# Reading a nanobody interface on molybdenum cofactor guanylyltransferase

A phenylalanine in a helix near the end of the target chain is the landmark of this site, with several side chains of the starting nanobody gathered around it. The target is molybdenum cofactor guanylyltransferase from Sphingomonadales. All structures and binding effects here are predictions, not measurements, and may be mistaken.

Target sequence: MDKITATAIIAGGKGRRAGGNKAGLILAGKTLFDHAAALARGYTDRLLLVVRDDSADMAVCDMERIYDCEGINGPLAGIAAALDWGNANGCTHILALACDTPFLPADLLTGLYAADDGRSAVFAQYDDRLQPLASLWPVSAQAQLPAYISSGKMSVIGFGEHIGLIGAAWPQTAVNPFFNINDADDLFQAEQMFMLHLRNESG

Starting nanobody: QVQLQESGGGLVQPGGSLRLSCAASGTSFGLYLMGWYRQAPGKERELVASIIGFDATIYAESVEGRFTISRDNVKNTLYLQMNSLKPEDTAMYYCRDLYTDSWGQGTQVTVSS

Structure prediction before any mutation:
């Protein structure tokens, strides 16, 4: 069966995870959201923007805007909404992305596909750490969500474990392709990666 | 690992243009985190331009408005279009894949009157 994947940008909570409105932080002249949108366009043709409400933070007309599922907290609310949409729109899979990982590799989707068994959640893995918002989900996972939520858990990794979880590993490299930018300090660190002069500090 | 091959350097008069190419092979990461750097005789290697993700770019202040970095995903090739060249642009130009910290061998650009 051919894979039909939509990419869902999970915009995150409105409570301003560390550092306030991080989707609006500017890296190389573009907001972190703009970086995420550009990556998503490179991965699939079907694009979803998952938000909690109609906040004006991310007005993008070339993505289908959908809303976090009620009764679920955190990023799982967005994944649940994307799975719902994917089932209703003939997808086989959802690729879930965050707004805070601008260095994601071009081969993310192909790497996750290589590990896909058709029923498990496939998480990118780097340096033995799972990347829950660089993950591929079969839309069939929607059916298992009520049982998982009724257990009182709402974590993305926990849901992956509930349905079956596969880690797809990327090799360790000089730049972490899954580096998170959560605040201005992370942004400064990200900018330093390009500047050789900063790497010549006294050691 | 990643192999990078620069080309397109040469001798050019001030005000002229050159287009550098960097053919990449052996990468599993694609050309999503790439840069052009240069090293003039007696100086440290410095950033000229880089591309982040799909289409975001950074330019050194000294080249902004004159140089343009771009990528051809089909040919797996990174480009640097250099216009309005100045003698100060004379350097060995290197392509870099930031994921693996891999460098090409460089291509010489010489701008002389």
């Amino acid at each position: 069966m051919d894979k039909i994947t939509a990419t869902a940008i999970i915009a995150g909570g409105k409570g301003r995870r560390a550092g306030g409105n991080k989707a609006g932080l500017i890296l190389a002249g573009k907001t972190l959201f703009d970086h995420a949108a550009a990556l998503a366009r490179g991965y699939t043709d079907r694009l979803l923007l998952v938000v909690r409400d109609d906040s004006a933070d991310m007005a993008v007309c070339d993505m289908e805007r959908i809303y976090d599922c009620e009764g679920i907290n955190g990023p799982l609310a967005g994944i649940a909404a994307a799975l719902d949409w994917g089932n209703a729109n003939g997808c086989t899979h959802i690729l879930a992305l965050a707004c805070d990982t601008p260095f994601l590799p071009a081969d993310l989707l192909t790497g996750l596909y290589a590990a896909d068994d058709g029923r498990s959640a496939v998480f990118a893995q780097y340096d033995d750490r799972l990347q829950p918002l660089a993950s591929l989900w079969p839309v069939s996972a929607q059916a298992q969500l009520p049982a998982y939520i009724s257990s009182g858990k709402m974590s993305v990794i926990g849901f992956g474990e509930h349905i079956g979880l596969i880690g797809a590993a990327w090799p360790q490299t000089a730049v972490n392709p899954f580096f998170n930018i959560n605040d201005a300090d992370d942004l400064f660190q990200a900018e330093q990666m390009f500047m050789l002069h900063l790497r010549n500090e006294s050691g | 690992q990643v192999q990078l091959q620069e080309s397109g350097g040469g001798l050019v008069q001030p005000g002229g243009s050159l287009r550098l190419s960097c053919a990449a092979s052996g990468t599993s990461f694609g050309l999503y985190l790439m840069g052009w750097y240069r090293q003039a005789p007696g100086k440290e290697r410095e950033l000229v331009a880089s591309i982040i993700g799909f289409d975001a770019t950074i330019y050194a202040e000294s080249v902004e408005g004159r140089f343009t970095i771009s990528r051809d995903n089909v040919k797996n090739t990174l480009y640097l279009q250099m216009n309005s060249l100045k003698p100060e642009d004379t350097a060995m130009y290197y392509c870099r894949d930031l994921y693996t910290d891999s460098w090409g061998q460089g291509t010489q650009v010489t701008v002389s009157s």

Numbering runs sequentially along each chain, not by an antibody scheme. The landmark is target F194, and the site extends to target loops around K30 and F103. Each round mutates the reference, meaning the best design so far, and is compared with it.

## Round 1: D55S+T57R

In the binder's CDR2, D55 forms a salt bridge with target K30, while T57 only grazes target A28. The pair of mutations scores below the reference. S55 makes only glancing contact with target K30 and A38, and R57 finds no steady partner. Losing the charge pair is a plausible cause, though arginine near a lysine may also contribute.

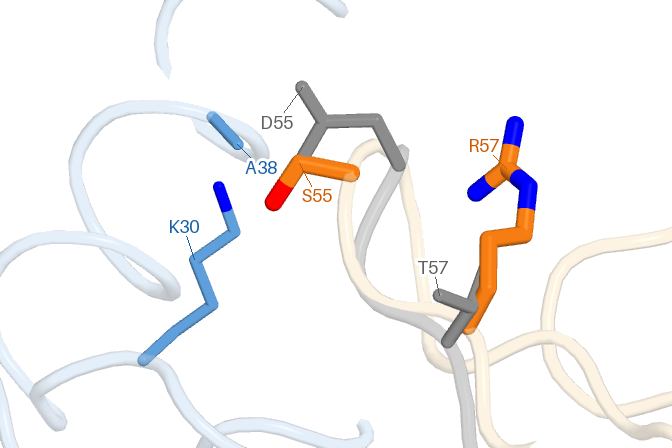
D55S+T57R near target K30 and A38, with old side chains gray, new ones orange and target residues blue. In every panel, a dashed line is a polar contact in that particular model; a bond that most other predictions lack is treated as absent in the text.

## Round 2: I52F+I58K

Both CDR2 isoleucines lie against target F194; I52 also meets target H35 and F103, and I58 meets A28. The change is computed to be strongly unfavorable, and no reliable pose emerges. A larger ring may crowd the hydrophobic cluster, or lysine may suit it poorly.

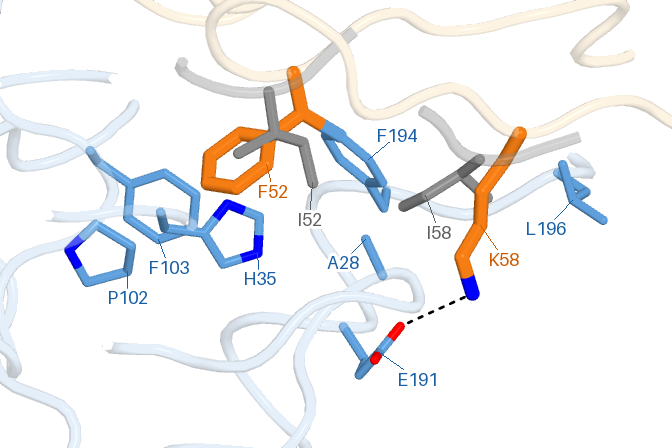
I52F+I58K with target A28, H35, F103 and F194.

## Round 3: F29R+R96T

CDR1 residue F29 rests on target P105, W170, P171, T173 and P177, with a backbone hydrogen bond to A106. CDR3 residue R96 brushes target M193 and L196. The modelled interface deteriorates sharply. R29 gains a salt bridge to target D107 and T96 skims H197, but the pose shifts and binder Y32, Y37 and L47 lose packing contacts. The new charge pair apparently cannot repay these losses.

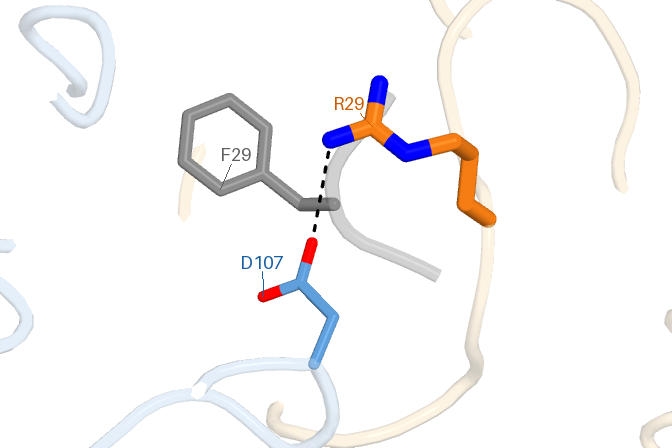
F29R with target D107, the old binder overlaid on the new pose.

## Round 4: L98D

L98 in CDR3 packs against target F194. The variant is predicted to bind more weakly. D98 touches target H197 instead, and binder F29, Y37 and L47 each lose a contact. This single mutation suggests that leucine covers the aromatic ring better than a short, charged side chain can.

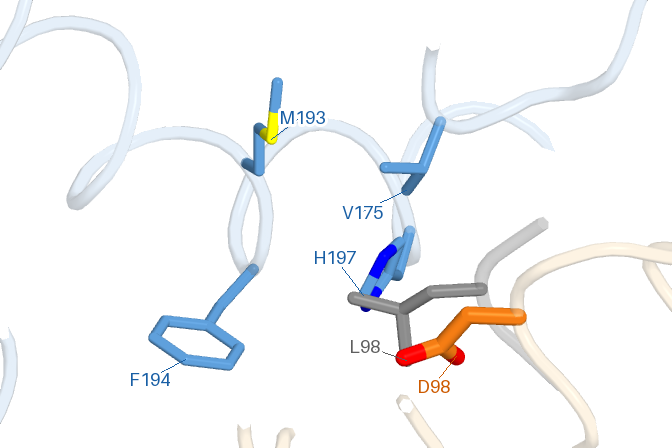
L98D among target V175, M193, F194 and H197.

## Round 5: Y32V+Y99V

Y32 in CDR1 contacts target L39, P105 and A106. Y99 in CDR3 lies against target F103 and P177 and hydrogen-bonds to the backbone of F103, L104, A174 and V175. Together the valines score below the reference. V32 trades target L39 for F103. V99 touches target T173 and keeps the main-chain bonds to A174 and V175, but loses those to F103 and L104. The missing tyrosine at 99 is a likely cost, though it is not isolated.

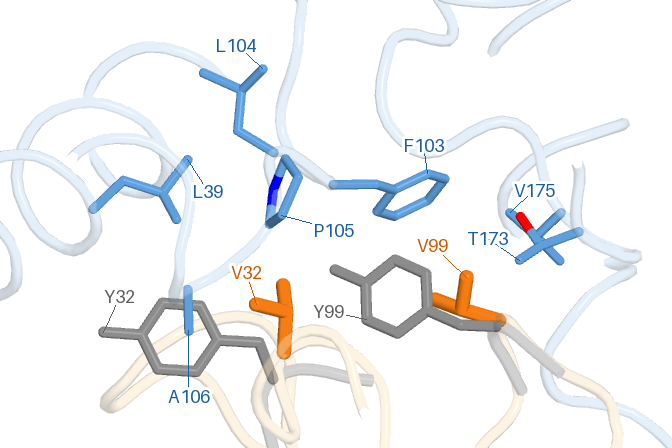
Y32V+Y99V with target L39, F103, L104, P105, A106 and V175.

## Round 6: Y32L

Now binder Y32, which touches target L39, P105 and A106, changes alone. The modelled interface improves, and Y32L enters the reference. Leucine retains target P105 and A106, while binder F54 moves from target A38 to L39 and binder F29 loses target W170 and P171. A medium-sized aliphatic group may fit this nonpolar spot more comfortably, but the contacts do not clearly explain the gain.

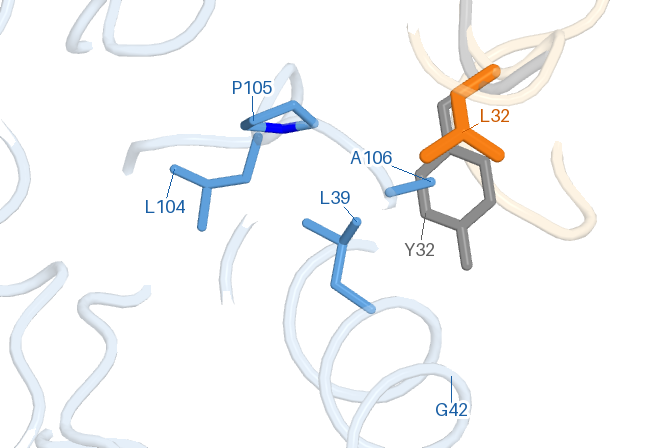
Y32L beside target L39, P105 and A106.

## Round 7: L32R+I52Y+T57I

Binder L32 sits on target P105 and A106, I52 nestles among target L27, H35, F103 and F194, and T57 lightly touches target A28. This combination scores far below the reference and cannot be placed with confidence. Charge on a nonpolar patch could be responsible, as could another aromatic ring at binder position 52.

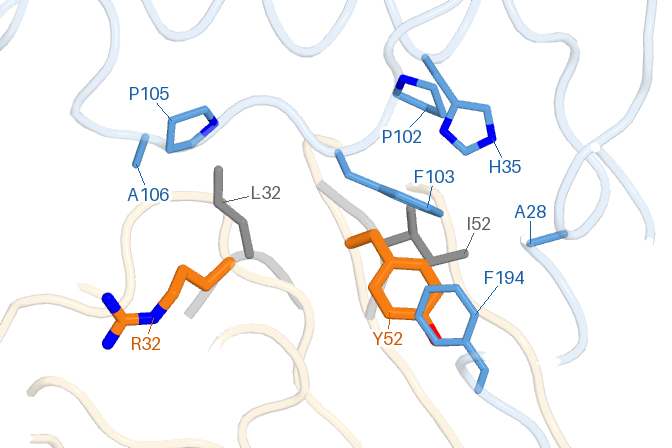
L32R+I52Y on the earlier design's pose, with target H35, F103, P105, A106 and F194.

## Round 8: A56L+T57V+I58W

Along CDR2, A56 contacts target K30, T57 skims A28, and I58 meets A28 and F194. Much weaker binding is predicted, with no dependable pose. Leucine and tryptophan add considerable bulk, so crowding is a reasonable guess. Simply adding hydrophobic surface does not help here.

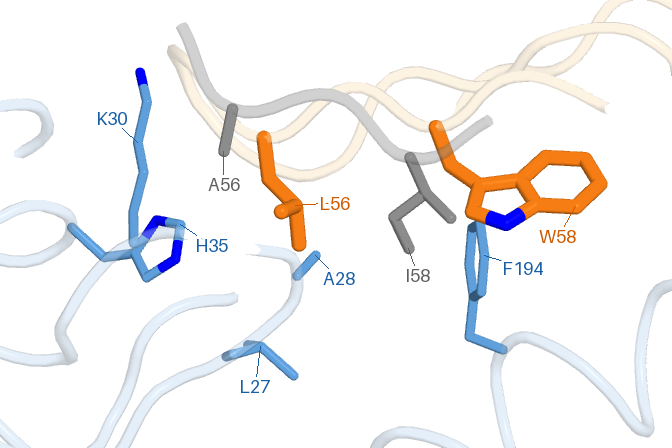
A56L+I58W near target L27, A28, K30 and F194.

## Round 9: L33F+A56E

L33 in CDR1 fits among target F103, V175 and F194, and binder A56 touches target K30. The modelled interface deteriorates greatly, leaving no trustworthy pose. Glutamate could in principle pair with the lysine, but phenylalanine may be too large for the space between the two target rings. Either mutation could carry the penalty.

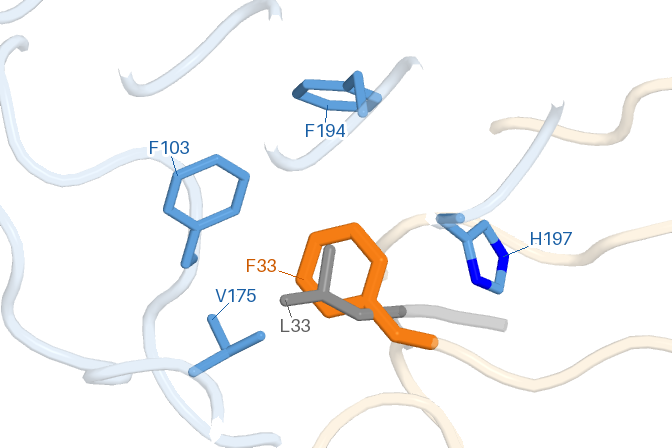
L33F among target F103, V175, F194 and H197.

## Round 10: S50R+I58N+D101G

Binder S50 and I58 both contact target F194, with I58 also on A28; D101 in CDR3 just reaches target A174. The set is computed to be highly unfavorable, and the pose becomes uncertain. A long, charged arginine beside target F194 is one suspect among the three mutations.

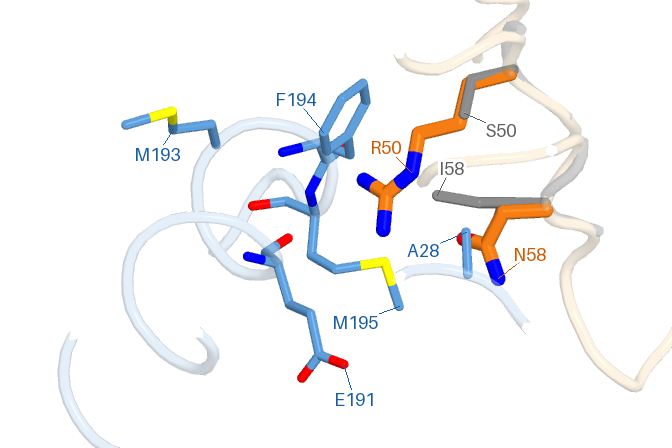
S50R+I58N on the earlier design's pose, with target A28, E191, F194 and M195.

## Round 11: S50Y+L98F

Binder S50 and L98 each touch target F194. With aromatics at both positions, the design scores below the reference. Both new rings contact target F194 and binder F29 regains target W170, but binder I58 loses target F194. The extra bulk may rearrange neighbors without improving the fit.

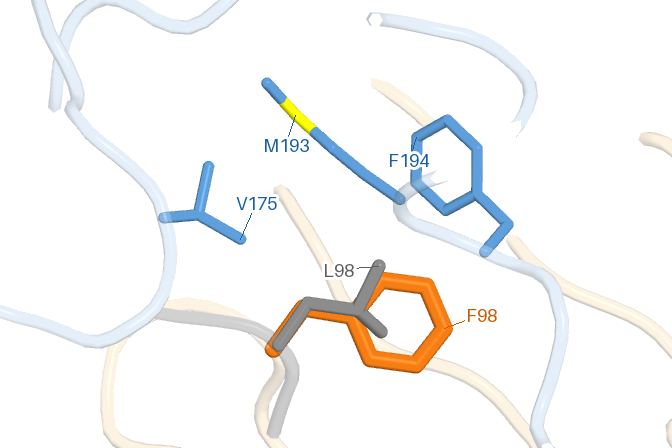
L98F with target V175, M193 and F194.

## Round 12: L33Y+F54V+Y99R

Binder L33 occupies the target F103, V175 and F194 cluster, and F54 in CDR2 lies on target L39 and G42. Binder Y99 touches target P177 and bonds to the backbone of F103, L104, A174 and V175. The variant is predicted to bind far more weakly and has no convincing pose. Enlarging residue 33 and charging residue 99 could each disturb the center of the interface.

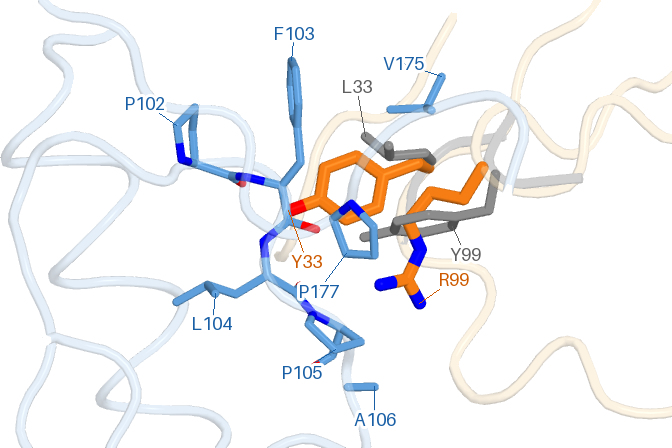
L33Y+Y99R on the earlier design's pose, with target F103, L104, V175 and P177.

## Round 13: F29L+S50P+F54G

In the reference, binder F29 touches target P105 and T173, S50 touches F194, and F54 touches L39 and G42. The trio is computed to be favorable, and all three mutations are carried forward.

L29 keeps target P105 and restores the backbone bond to A106, P50 stays on F194, and G54 has no steady contact. Binder Y37, T57 and L98 gain target F194, K30 and M193 respectively, while binder A56 loses target K30 and binder I58 loses F194. Shedding two rings and placing a compact, nonpolar proline by the landmark may let the binder settle better, but no mutation can be credited alone.

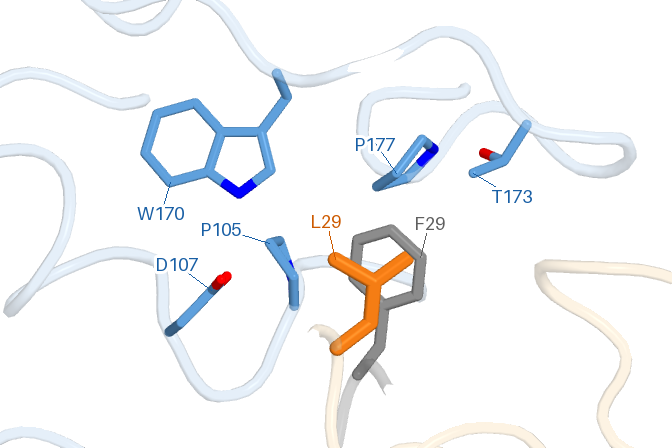
F29L with target P105, W170, T173 and P177.

## Round 14: L33Y+L98N

Binder L33 contacts target F103, V175 and F194, while L98 now covers target M193 and F194. The modelled interface deteriorates markedly. Y33 gains hydrogen bonds to the backbone of target P102 and L104 but loses V175, and N98 keeps only F194. Binder L29 and L32 both lose target P105, and the bond from L29 to target A106 disappears. The new hydrogen bonds seem to come at the expense of the surrounding fit.

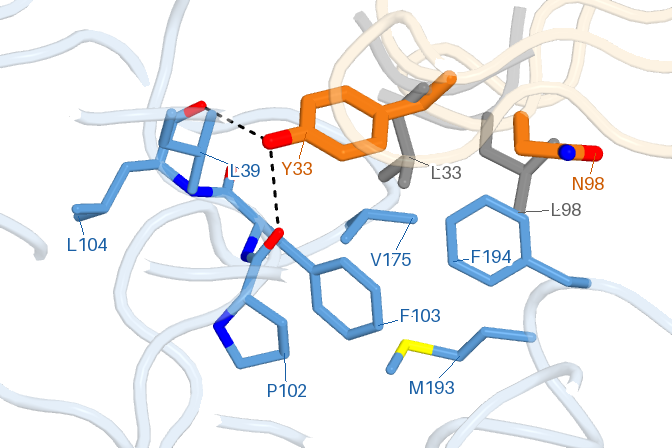
L33Y+L98N with target P102, F103, L104, M193 and F194.

## Round 15: T57I+I58Q

Binder T57 now hydrogen-bonds to the backbone of target A28 and touches K30; binder I58 contacts only A28. This pair is predicted to bind more tightly and joins the reference.

I57 lies along target G29 and K30, and Q58 retains A28. In the binder framework, Y37 trades packing on target F194 for L198, Q39 reaches target N200, and R45 forms a backbone bond with target L198. Isoleucine may suit the nonpolar stem of the lysine, and position 58, already off the landmark, may now accept a polar group. T57I also appeared in round 7, so its companions and background matter.

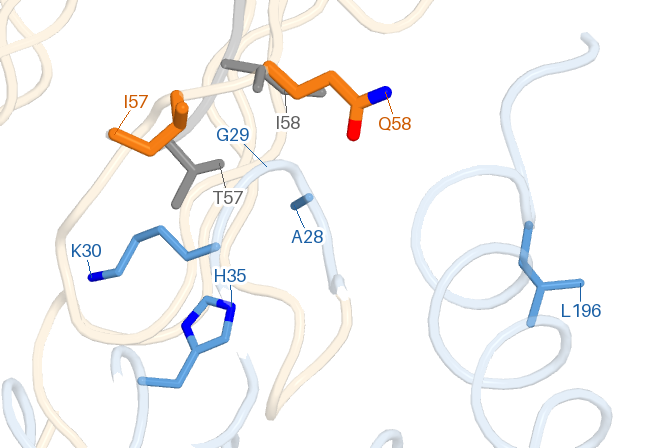
T57I+I58Q along target A28, G29 and K30.

## Round 16: S28T+G30S+Y99F

In CDR1, S28 hydrogen-bonds to target D107 and G30 grazes target A106. Binder Y99 retains its packing on target F103 and P177 and its bonds to the target backbone. The variant scores far below the reference, without a credible pose. Phenylalanine lacks the hydroxyl that presumably bonds to target F103 and L104, though the CDR1 mutations may also matter.

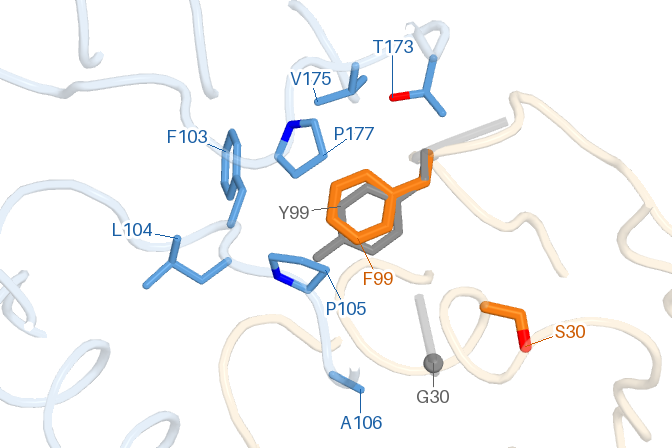
G30S+Y99F on the earlier design's pose, with target F103, L104, A106 and P177.

## Round 17: L29S+Y99F

Binder L29 rests on target P105 with a backbone bond to A106, and Y99 bridges the target segments around F103 and V175. The pair is computed to be very unfavorable, again with no reliable pose. Y99F is shared with round 16, which points toward the hydroxyl, but serine also removes nonpolar surface at position 29.

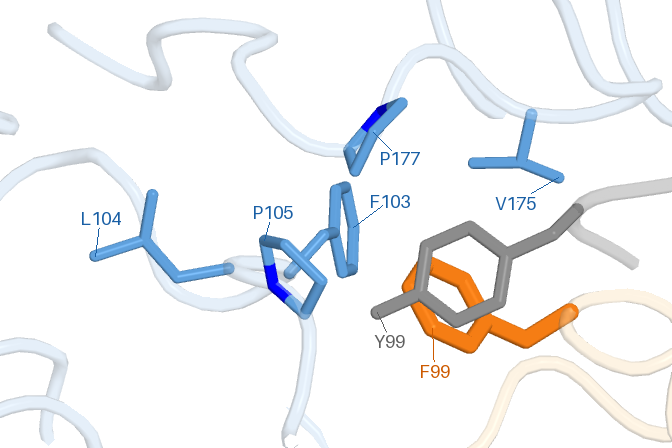
Y99F with target F103, L104, V175 and P177.

## What the predictions favor

The best design comes from round 15 and carries F29L+Y32L+S50P+F54G+T57I+I58Q. It scores far above the start, and its interface is predicted with confidence.

Final nanobody: QVQLQESGGGLVQPGGSLRLSCAASGTSLGLLLMGWYRQAPGKERELVAPIIGGDAIQYAESVEGRFTISRDNVKNTLYLQMNSLKPEDTAMYYCRDLYTDSWGQGTQVTVSS

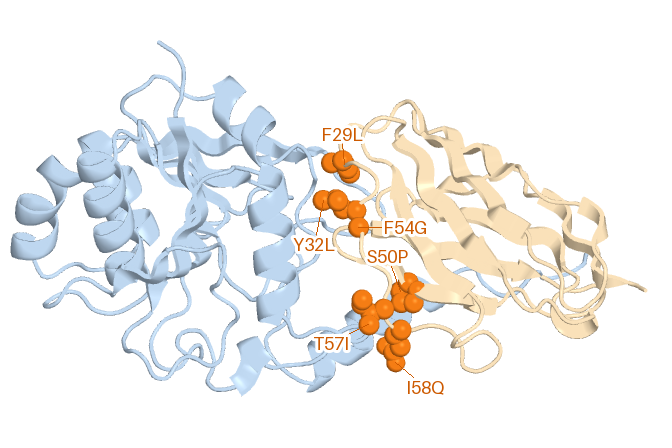
The final complex, with the target pale blue, the binder pale orange and side chains that differ from the start as orange spheres.

The predictions favor compact, nonpolar side chains around target F103 and F194: binder L33, P50, I52 and L98. Every variant placing an aromatic or charged residue at these positions scores lower, although only L98D is tested alone. They also favor binder Y99, whose ring packs against the target while its hydroxyl and main chain appear to bond to the target backbone. Every replacement accompanies a decline, always alongside other mutations.

Near target P105 and A106, the preferred choice is leucine at binder positions 29 and 32. Around target A28 and K30, it is the D55 salt bridge with I57 and Q58, while binder position 54 can do without a side chain. Binder Y37, E44, R45, L47, R96 and D101 engage the target stretch from M193 to R199 in the final model, though most are never varied.

Above all, the predictions argue against crowding the hydrophobic center, placing charge within it, or giving up established packing for one new salt bridge or hydrogen bond.